# Design review: a nanobody against a TipAS domain protein

The target was a TipAS antibiotic-recognition domain-containing protein from Coriobacteriia, possibly just one domain of it, and the binder was a 124-residue nanobody.

Target: MKPQDAFEQLKREGLEGFEREYGQEARERYGDAAIEQANQRMMALTKDEWDAKELLEESIKVQLRLAMATGDPASAESNELARMHERWIAIHWGPVMRRRHI

Starting design: QVQLQESGGGLVQAGESLRLSCAASGGTLSTYAVGWFRQAPGKEREFVASISWSGSSSYAMDFVKGRFTISRDNSKNTLYLQMNSLKPEDTAVYYCAATSLDPDTRFDGERFYWGQGTQVTVSS

Folding the sequences together gives this model.
């Protein structure tokens, strides 16, 4: 299997996992059309963009552990987590949908 | 504009250790999500590890867990990867990476930076 084919398969598997775990809730909250558009955006990512997204996602997990350890949703650690999540939202749904989440 | 420069790669035998460094210039790493990736010949680049700004929380993928340790020295604006118990399958070009967390830049799409990579070769 060529590297590009492996990357496309990896993206499909990631989207299928997201749909399985969160798809119904996401579609109920944002509508089917918005979710399909976000999926198309994810499938269009280059490898560099996908890796940047993966770095952010893994860093969110790291930051979540710090924020939970403070026990304080107003801590600097929790505020940084919120910033990282906001950027994650922008990557998936773009700037237009960000305002509807707030 | 951040520039990233990896160093510390080389040829080693299985079981040996290497320490990679990633020096940043043109900006501080403290405002970025940072980590290490690697790309083996004929394979897709893959995530290896990331670390919090303070250095007190980190994560490494299962395939290197217990063998690789990510760390940082903010006074030197440098990210490290300590690689112990190296195996031939660890042979790859290793890249450090940074992606912006600045919310003011999110309308411009993603901002991310890569070093040019450092070769690590592990012979059996």

The starting design lay against the target's helices, using its framework as well as its loops. Framework R45 formed salt bridges with target D48 and D51, while F37, F47 and W114 covered the target's stretch from D48 to E58. CDR2 hydrogen-bonded to target V62 and R65, and CDR3 reached target M84, R87 and I91.

Residues are numbered sequentially along each chain, not by an antibody scheme, and all mutations are in the binder. Every structure and change in binding described here was predicted by computer, not measured.

## 1. G35→V

G35→V was predicted to bind far more weakly than the starting design. The CDR1 glycine had only grazed target L55, and with valine no reliable binding arrangement emerged. A branched side chain may not fit there, either against the helix or within the nanobody's own fold.

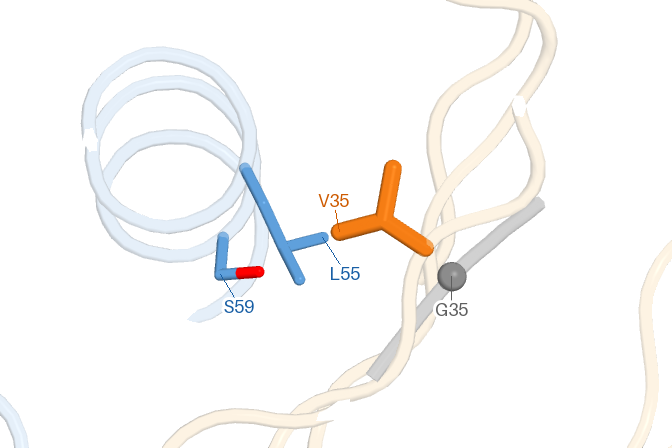
G35→V near target L55 and S59, with the variant laid onto the earlier pose, the old side chain gray, the new one orange and target residues blue. Here and below, any dashes link polar atoms that lie close in one sampled model; the text goes by what most predictions agree on, which may be fewer bonds.

## 2. S58→V + A98→W + F107→W + E110→S

With S58→V + A98→W + F107→W + E110→S, predicted affinity fell sharply, and the complex could not be modelled with confidence. Binder S58 had hydrogen-bonded through its backbone to target R65, E110 had rested on target I91, and F107 had no steady partner. Tryptophan may have crowded position 98, where alanine skimmed target L55, but no single cause could be isolated.

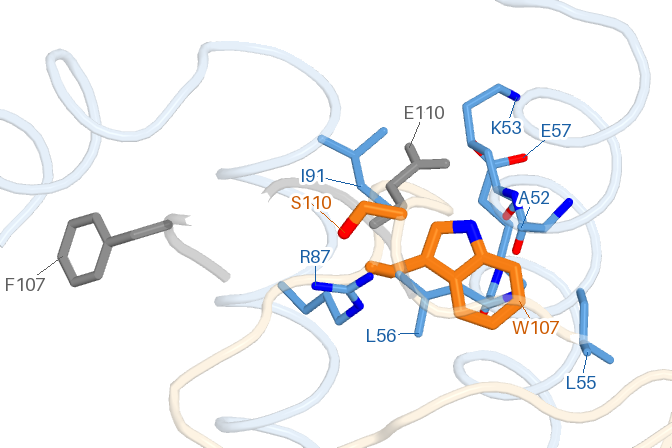
F107→W + E110→S laid onto the earlier pose, with target residues including A52, L55, R87 and I91.

## 3. S50→A + W53→F + T99→A + G109→F

S50→A + W53→F + T99→A + G109→F was predicted to bind more tightly and became the running best. In CDR3, glycine 109 had merely brushed target R87, whereas phenylalanine lay against target L45, E49, A52 and I91, a largely nonpolar patch suited to a ring. In CDR2, W53 had lacked a steady contact, but the smaller F53 settled on target Q63, E80 and M84.

A50 touched the target lightly, as serine had, and A99 gave up most of threonine's contact with target L55. Binder D108 gained a backbone hydrogen bond to target R87, while S57 lost its bond to target V62. The two phenylalanines plausibly drove the gain, though neither was introduced alone.

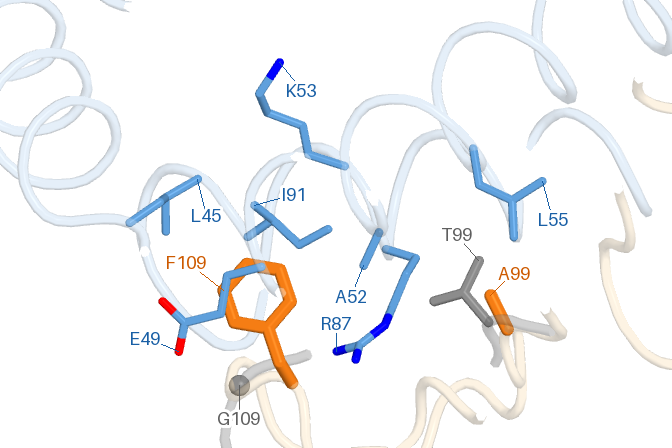
G109→F + T99→A with the old binder laid onto the new pose, among target residues including L45, E49, A52, L55 and I91.

## 4. A50→Y + A99→V + S100→W + P103→K

A50→Y + A99→V + S100→W + P103→K was predicted to be very harmful, leaving no dependable pose. All four original residues had been compact and only lightly engaged: A50 near target E58, S59 and V62, A99 near L55, S100 near R87, and P103 near R83 and E86. Light contact need not mean spare room, and the added bulk may have overfilled the interface.

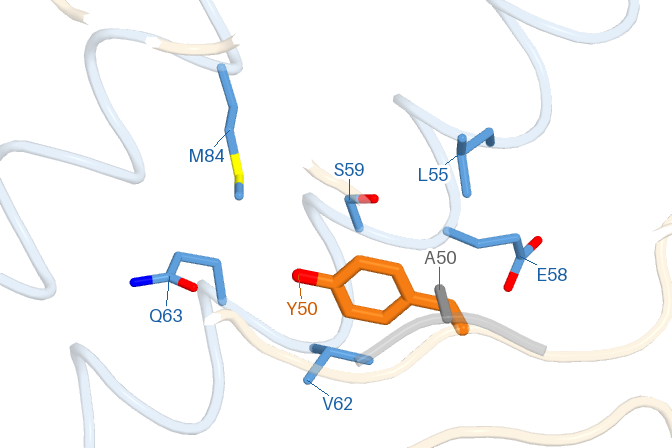
A50→Y with target L55, E58, S59, V62, Q63 and M84.

## 5. V34→M + F109→E + R111→Y

Predicted affinity dropped steeply with V34→M + F109→E + R111→Y. Glutamate 109 kept none of the ring's contacts, probably because a negative charge suits neither the nonpolar patch nor target E49. Y111 added packing on target A52 and R87, which arginine had hardly reached, and M34 stayed as marginal as valine. The backbone bond to target R87 passed from binder D108 to T105.

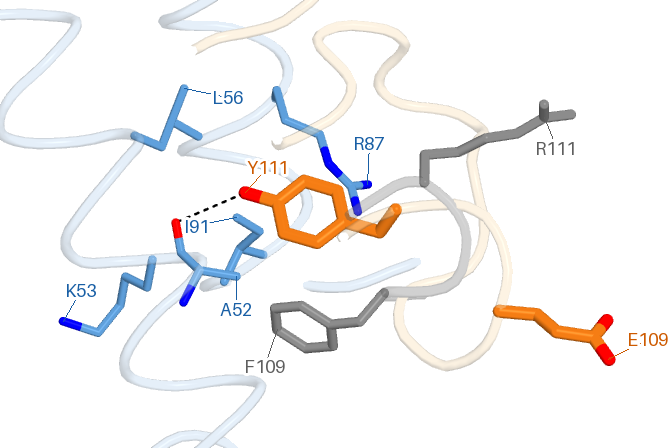
F109→E + R111→Y with the old binder laid onto the new pose, beside target A52, K53, L56, R87 and I91.

## 6. A50→V + S57→Y + S100→Y + F109→H

The candidate carrying A50→V + S57→Y + S100→Y + F109→H was predicted to bind more weakly. V50 pressed more closely on target E58 and S59, and Y57 traded serine's contact with target L66 for R65. Neither Y100 nor H109 held a steady contact, and binder D108 lost its bond to target R87. Histidine's departure from the patch suggested that a polar ring was a poor substitute for phenylalanine.

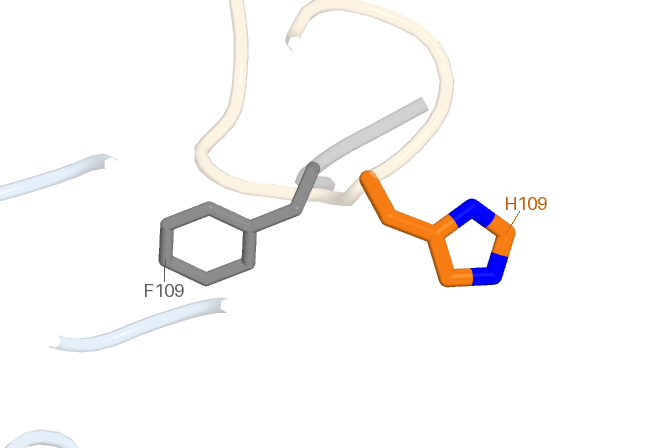
F109→H with the old binder laid onto the new pose and no target residue close enough to draw.

## 7. A33→L + L101→V + F112→Y

A33→L + L101→V + F112→Y left predicted affinity about level and was not kept. Leucine turned alanine's faint contacts into packing on target L55, L56, S59 and M84, while the shorter V101 loosened its hold on target M84 and R87. Y112 stayed on target A52 and hydrogen-bonded to R87 but left I91. Gains and losses may have cancelled.

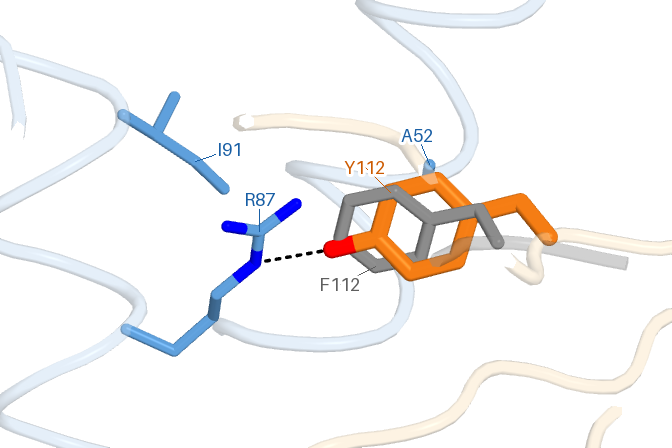
F112→Y with target A52, R87 and I91.

## 8. F107→N

F107→N was predicted to be helpful and was carried forward. The phenylalanine had only skirted target R87 and P95, and asparagine made no steady contact, so direct interactions did not explain the gain. Elsewhere, binder S100 gained a backbone hydrogen bond to target R87, and Y59 packed on target E58. Removing a little-used ring may have let CDR3 settle better.

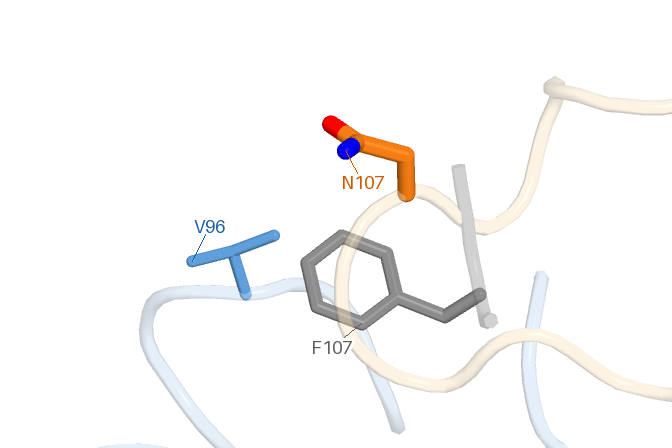
F107→N near target V96, with the old binder laid onto the new pose.

## 9. A97→N + L101→W + D102→Y

For A97→N + L101→W + D102→Y, predicted binding was much weaker, and no trustworthy complex was obtained. Binder L101 had sat on target M84, while A97 and D102 had just reached target L55 and R87, respectively. Two adjacent aromatics may have been too bulky, or asparagine may have disturbed the base of CDR3.

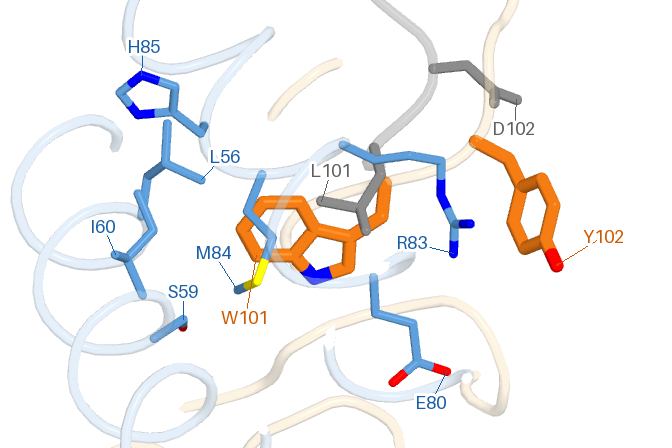
L101→W + D102→Y laid onto the earlier pose, with target residues including L56, E80, R83 and M84.

## 10. T105→S + R106→E + F109→G

T105→S + R106→E + F109→G brought a large fall in predicted affinity. Glycine made a backbone hydrogen bond to target R87 but had no side chain to cover L45, E49, A52 and I91, the likeliest cost. S105 lost a faint touch on target P95. Position 106 shifted from grazing target V96 to grazing R98, without forming a salt bridge.

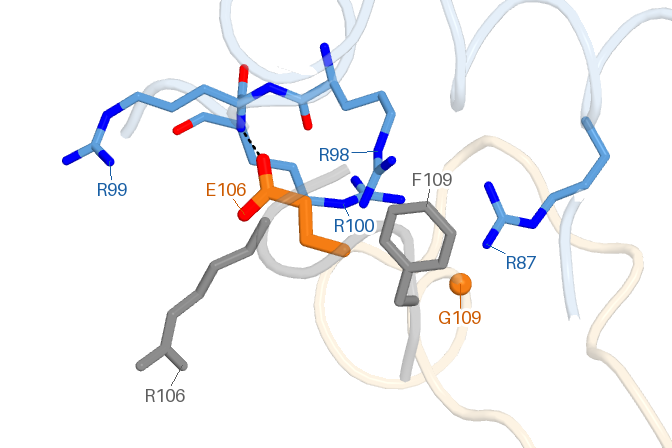
F109→G + R106→E with the old binder laid onto the new pose, near target R87, R98, R99 and R100.

## 11. F109→M

On its own, F109→M was predicted to be harmful. Methionine retained target E49 and I91 but lost L45 and A52, and binder R111 came close to the like-charged target R87. This single mutation supported phenylalanine directly, presumably because a flexible chain covered the patch less fully than a broad ring.

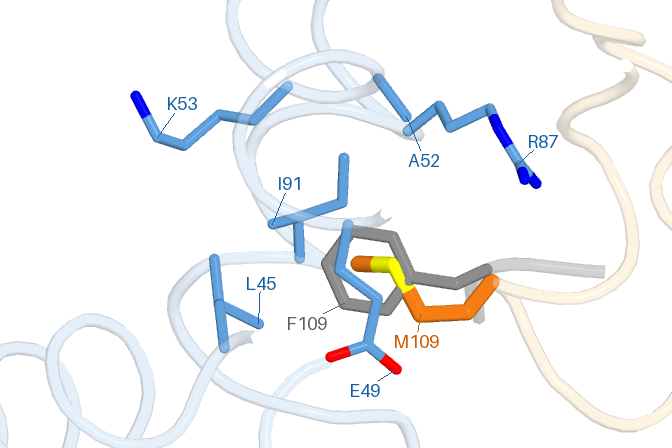
F109→M with target L45, E49, A52, K53, R87 and I91.

## 12. A33→V + P103→D + N107→T + F109→L

A33→V + P103→D + N107→T + F109→L was predicted to be harmless but no improvement, so the running best stood. Like methionine, L109 held only target E49 and I91. However, V33 firmed up contact with target L55 and M84, and binder L101 gained target R83 and R87, possibly compensating. D103 stayed clear of the target, and T107 merely brushed R87.

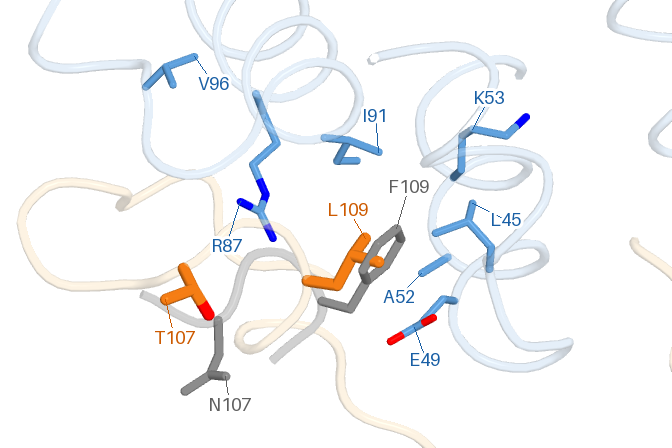
F109→L + N107→T with target residues including L45, E49, A52, R87 and I91.

## 13. S57→N + L101→I + D108→E

Predicted affinity rose with S57→N + L101→I + D108→E, which became the running best. E108 kept aspartate's backbone bond to target R87 and its packing on A90, I91 and P95. One carbon longer, it also formed salt bridges with target R41 and R98.

N57 kept serine's contact with target L66 and added packing on V62 and a hydrogen bond to its backbone. I101 extended leucine's contact from target M84 to E80 and R83. Binder F53 gained a backbone bond to target Q63, though F109 lost target A52. All three mutations added contacts, so the credit could not be divided.

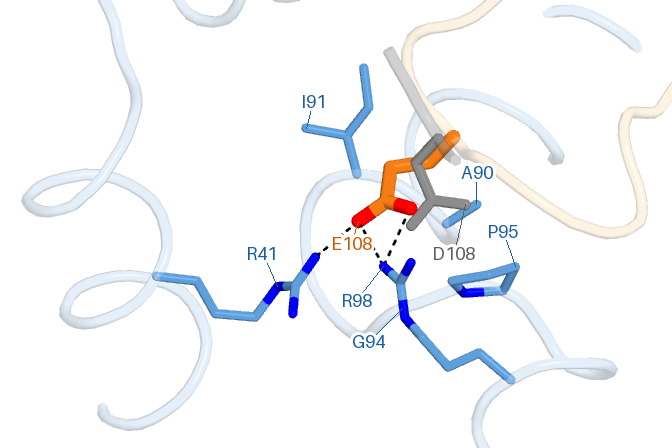
D108→E with target R41, A90, I91, G94, P95 and R98.

## 14. S56→D + N57→F + S58→T + F109→I

S56→D + N57→F + S58→T + F109→I was predicted to bind much more weakly. F57 lay on target R65 and L66 but could not supply asparagine's hydrogen bond to V62. I109 lost target L45, and neighbouring E108 lost its salt bridge to target R41 and its packing on I91. T58 gained a backbone bond to target R65, while D56, like serine, hardly met L66.

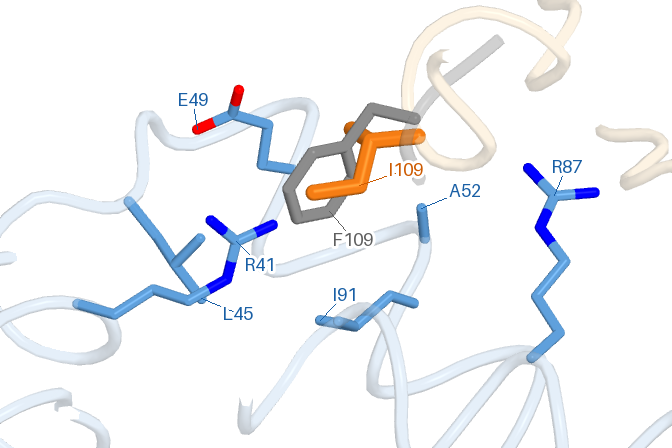
F109→I with target R41, L45, E49, A52, R87 and I91.

## 15. S56→D

S56→D alone made no real difference to predicted affinity and was not adopted. Aspartate leaned on target L66 more than serine had, but found no charged partner. The previous candidate's loss therefore probably came from its other mutations.

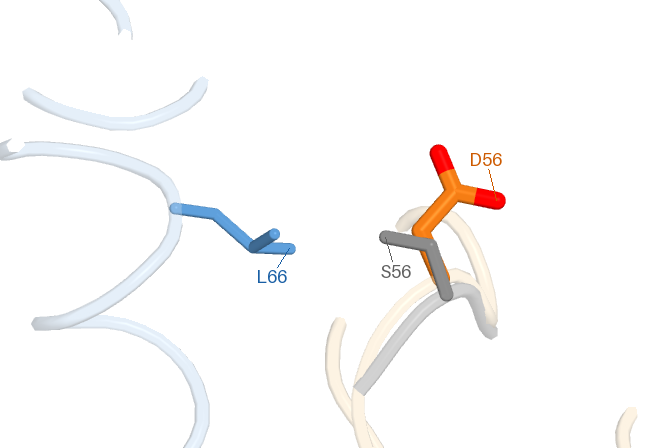
S56→D beside target L66.

## 16. N57→S + I101→L + F109→G

With N57→S + I101→L + F109→G, predicted affinity fell a long way. All three restored starting residues. S57 hydrogen-bonded to target R65 instead of V62, L101 retreated to target M84 alone, and G109 left its patch uncovered. Binder F53 and E108 also lost their backbone bonds to target Q63 and R87, suggesting that both loops had loosened.

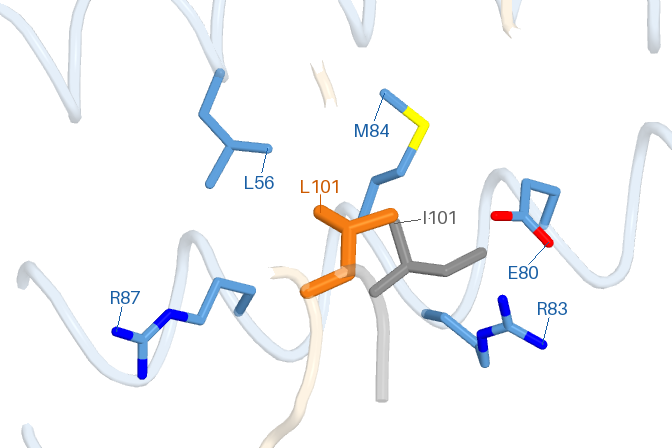
I101→L with target L56, E80, R83, M84 and R87.

## The final design and what the target wants

The best design was candidate 13, carrying S50→A + W53→F + S57→N + T99→A + L101→I + F107→N + D108→E + G109→F. Its interface was modelled with confidence, and it was predicted to bind far more tightly than the start.

Final design: QVQLQESGGGLVQAGESLRLSCAASGGTLSTYAVGWFRQAPGKEREFVAAISFSGSNSYAMDFVKGRFTISRDNSKNTLYLQMNSLKPEDTAVYYCAAASIDPDTRNEFERFYWGQGTQVTVSS

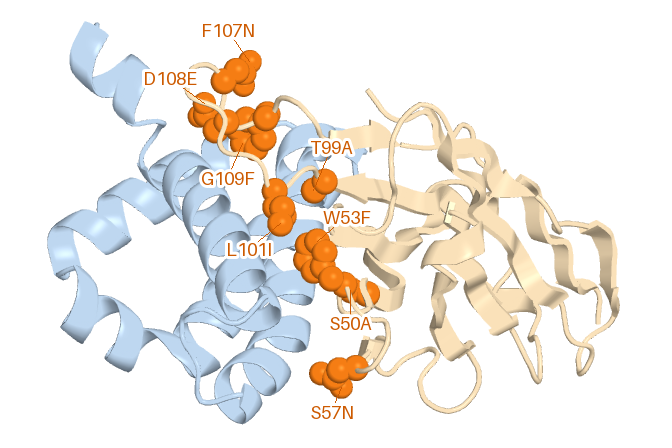
The final complex, with the target pale blue, the binder pale orange and side chains that differ from the start as orange spheres.

The predictions favored a broad nonpolar ring at binder position 109, over target L45, E49 and I91, and a small polar residue rather than a ring at 107. Single mutations supported both. Grouped mutations pointed to a long acidic side chain at 108 for target R41 and R98, isoleucine at 101 and phenylalanine at 53 around target M84, and asparagine at 57 for the backbone of target V62. The final interface also relied on binder R45 pairing with target D48 and D51, on the aromatics F37, F47, Y59, F112 and W114, and on CDR3 backbone bonds to target R87, although binder R111 remained close to that like charge.

The predictions argued against valine at 35 and against glycine, charged or polar residues at 109. Less certainly, since they came in groups, they disfavored large aromatics at 50, 57, 98 and 100 to 102.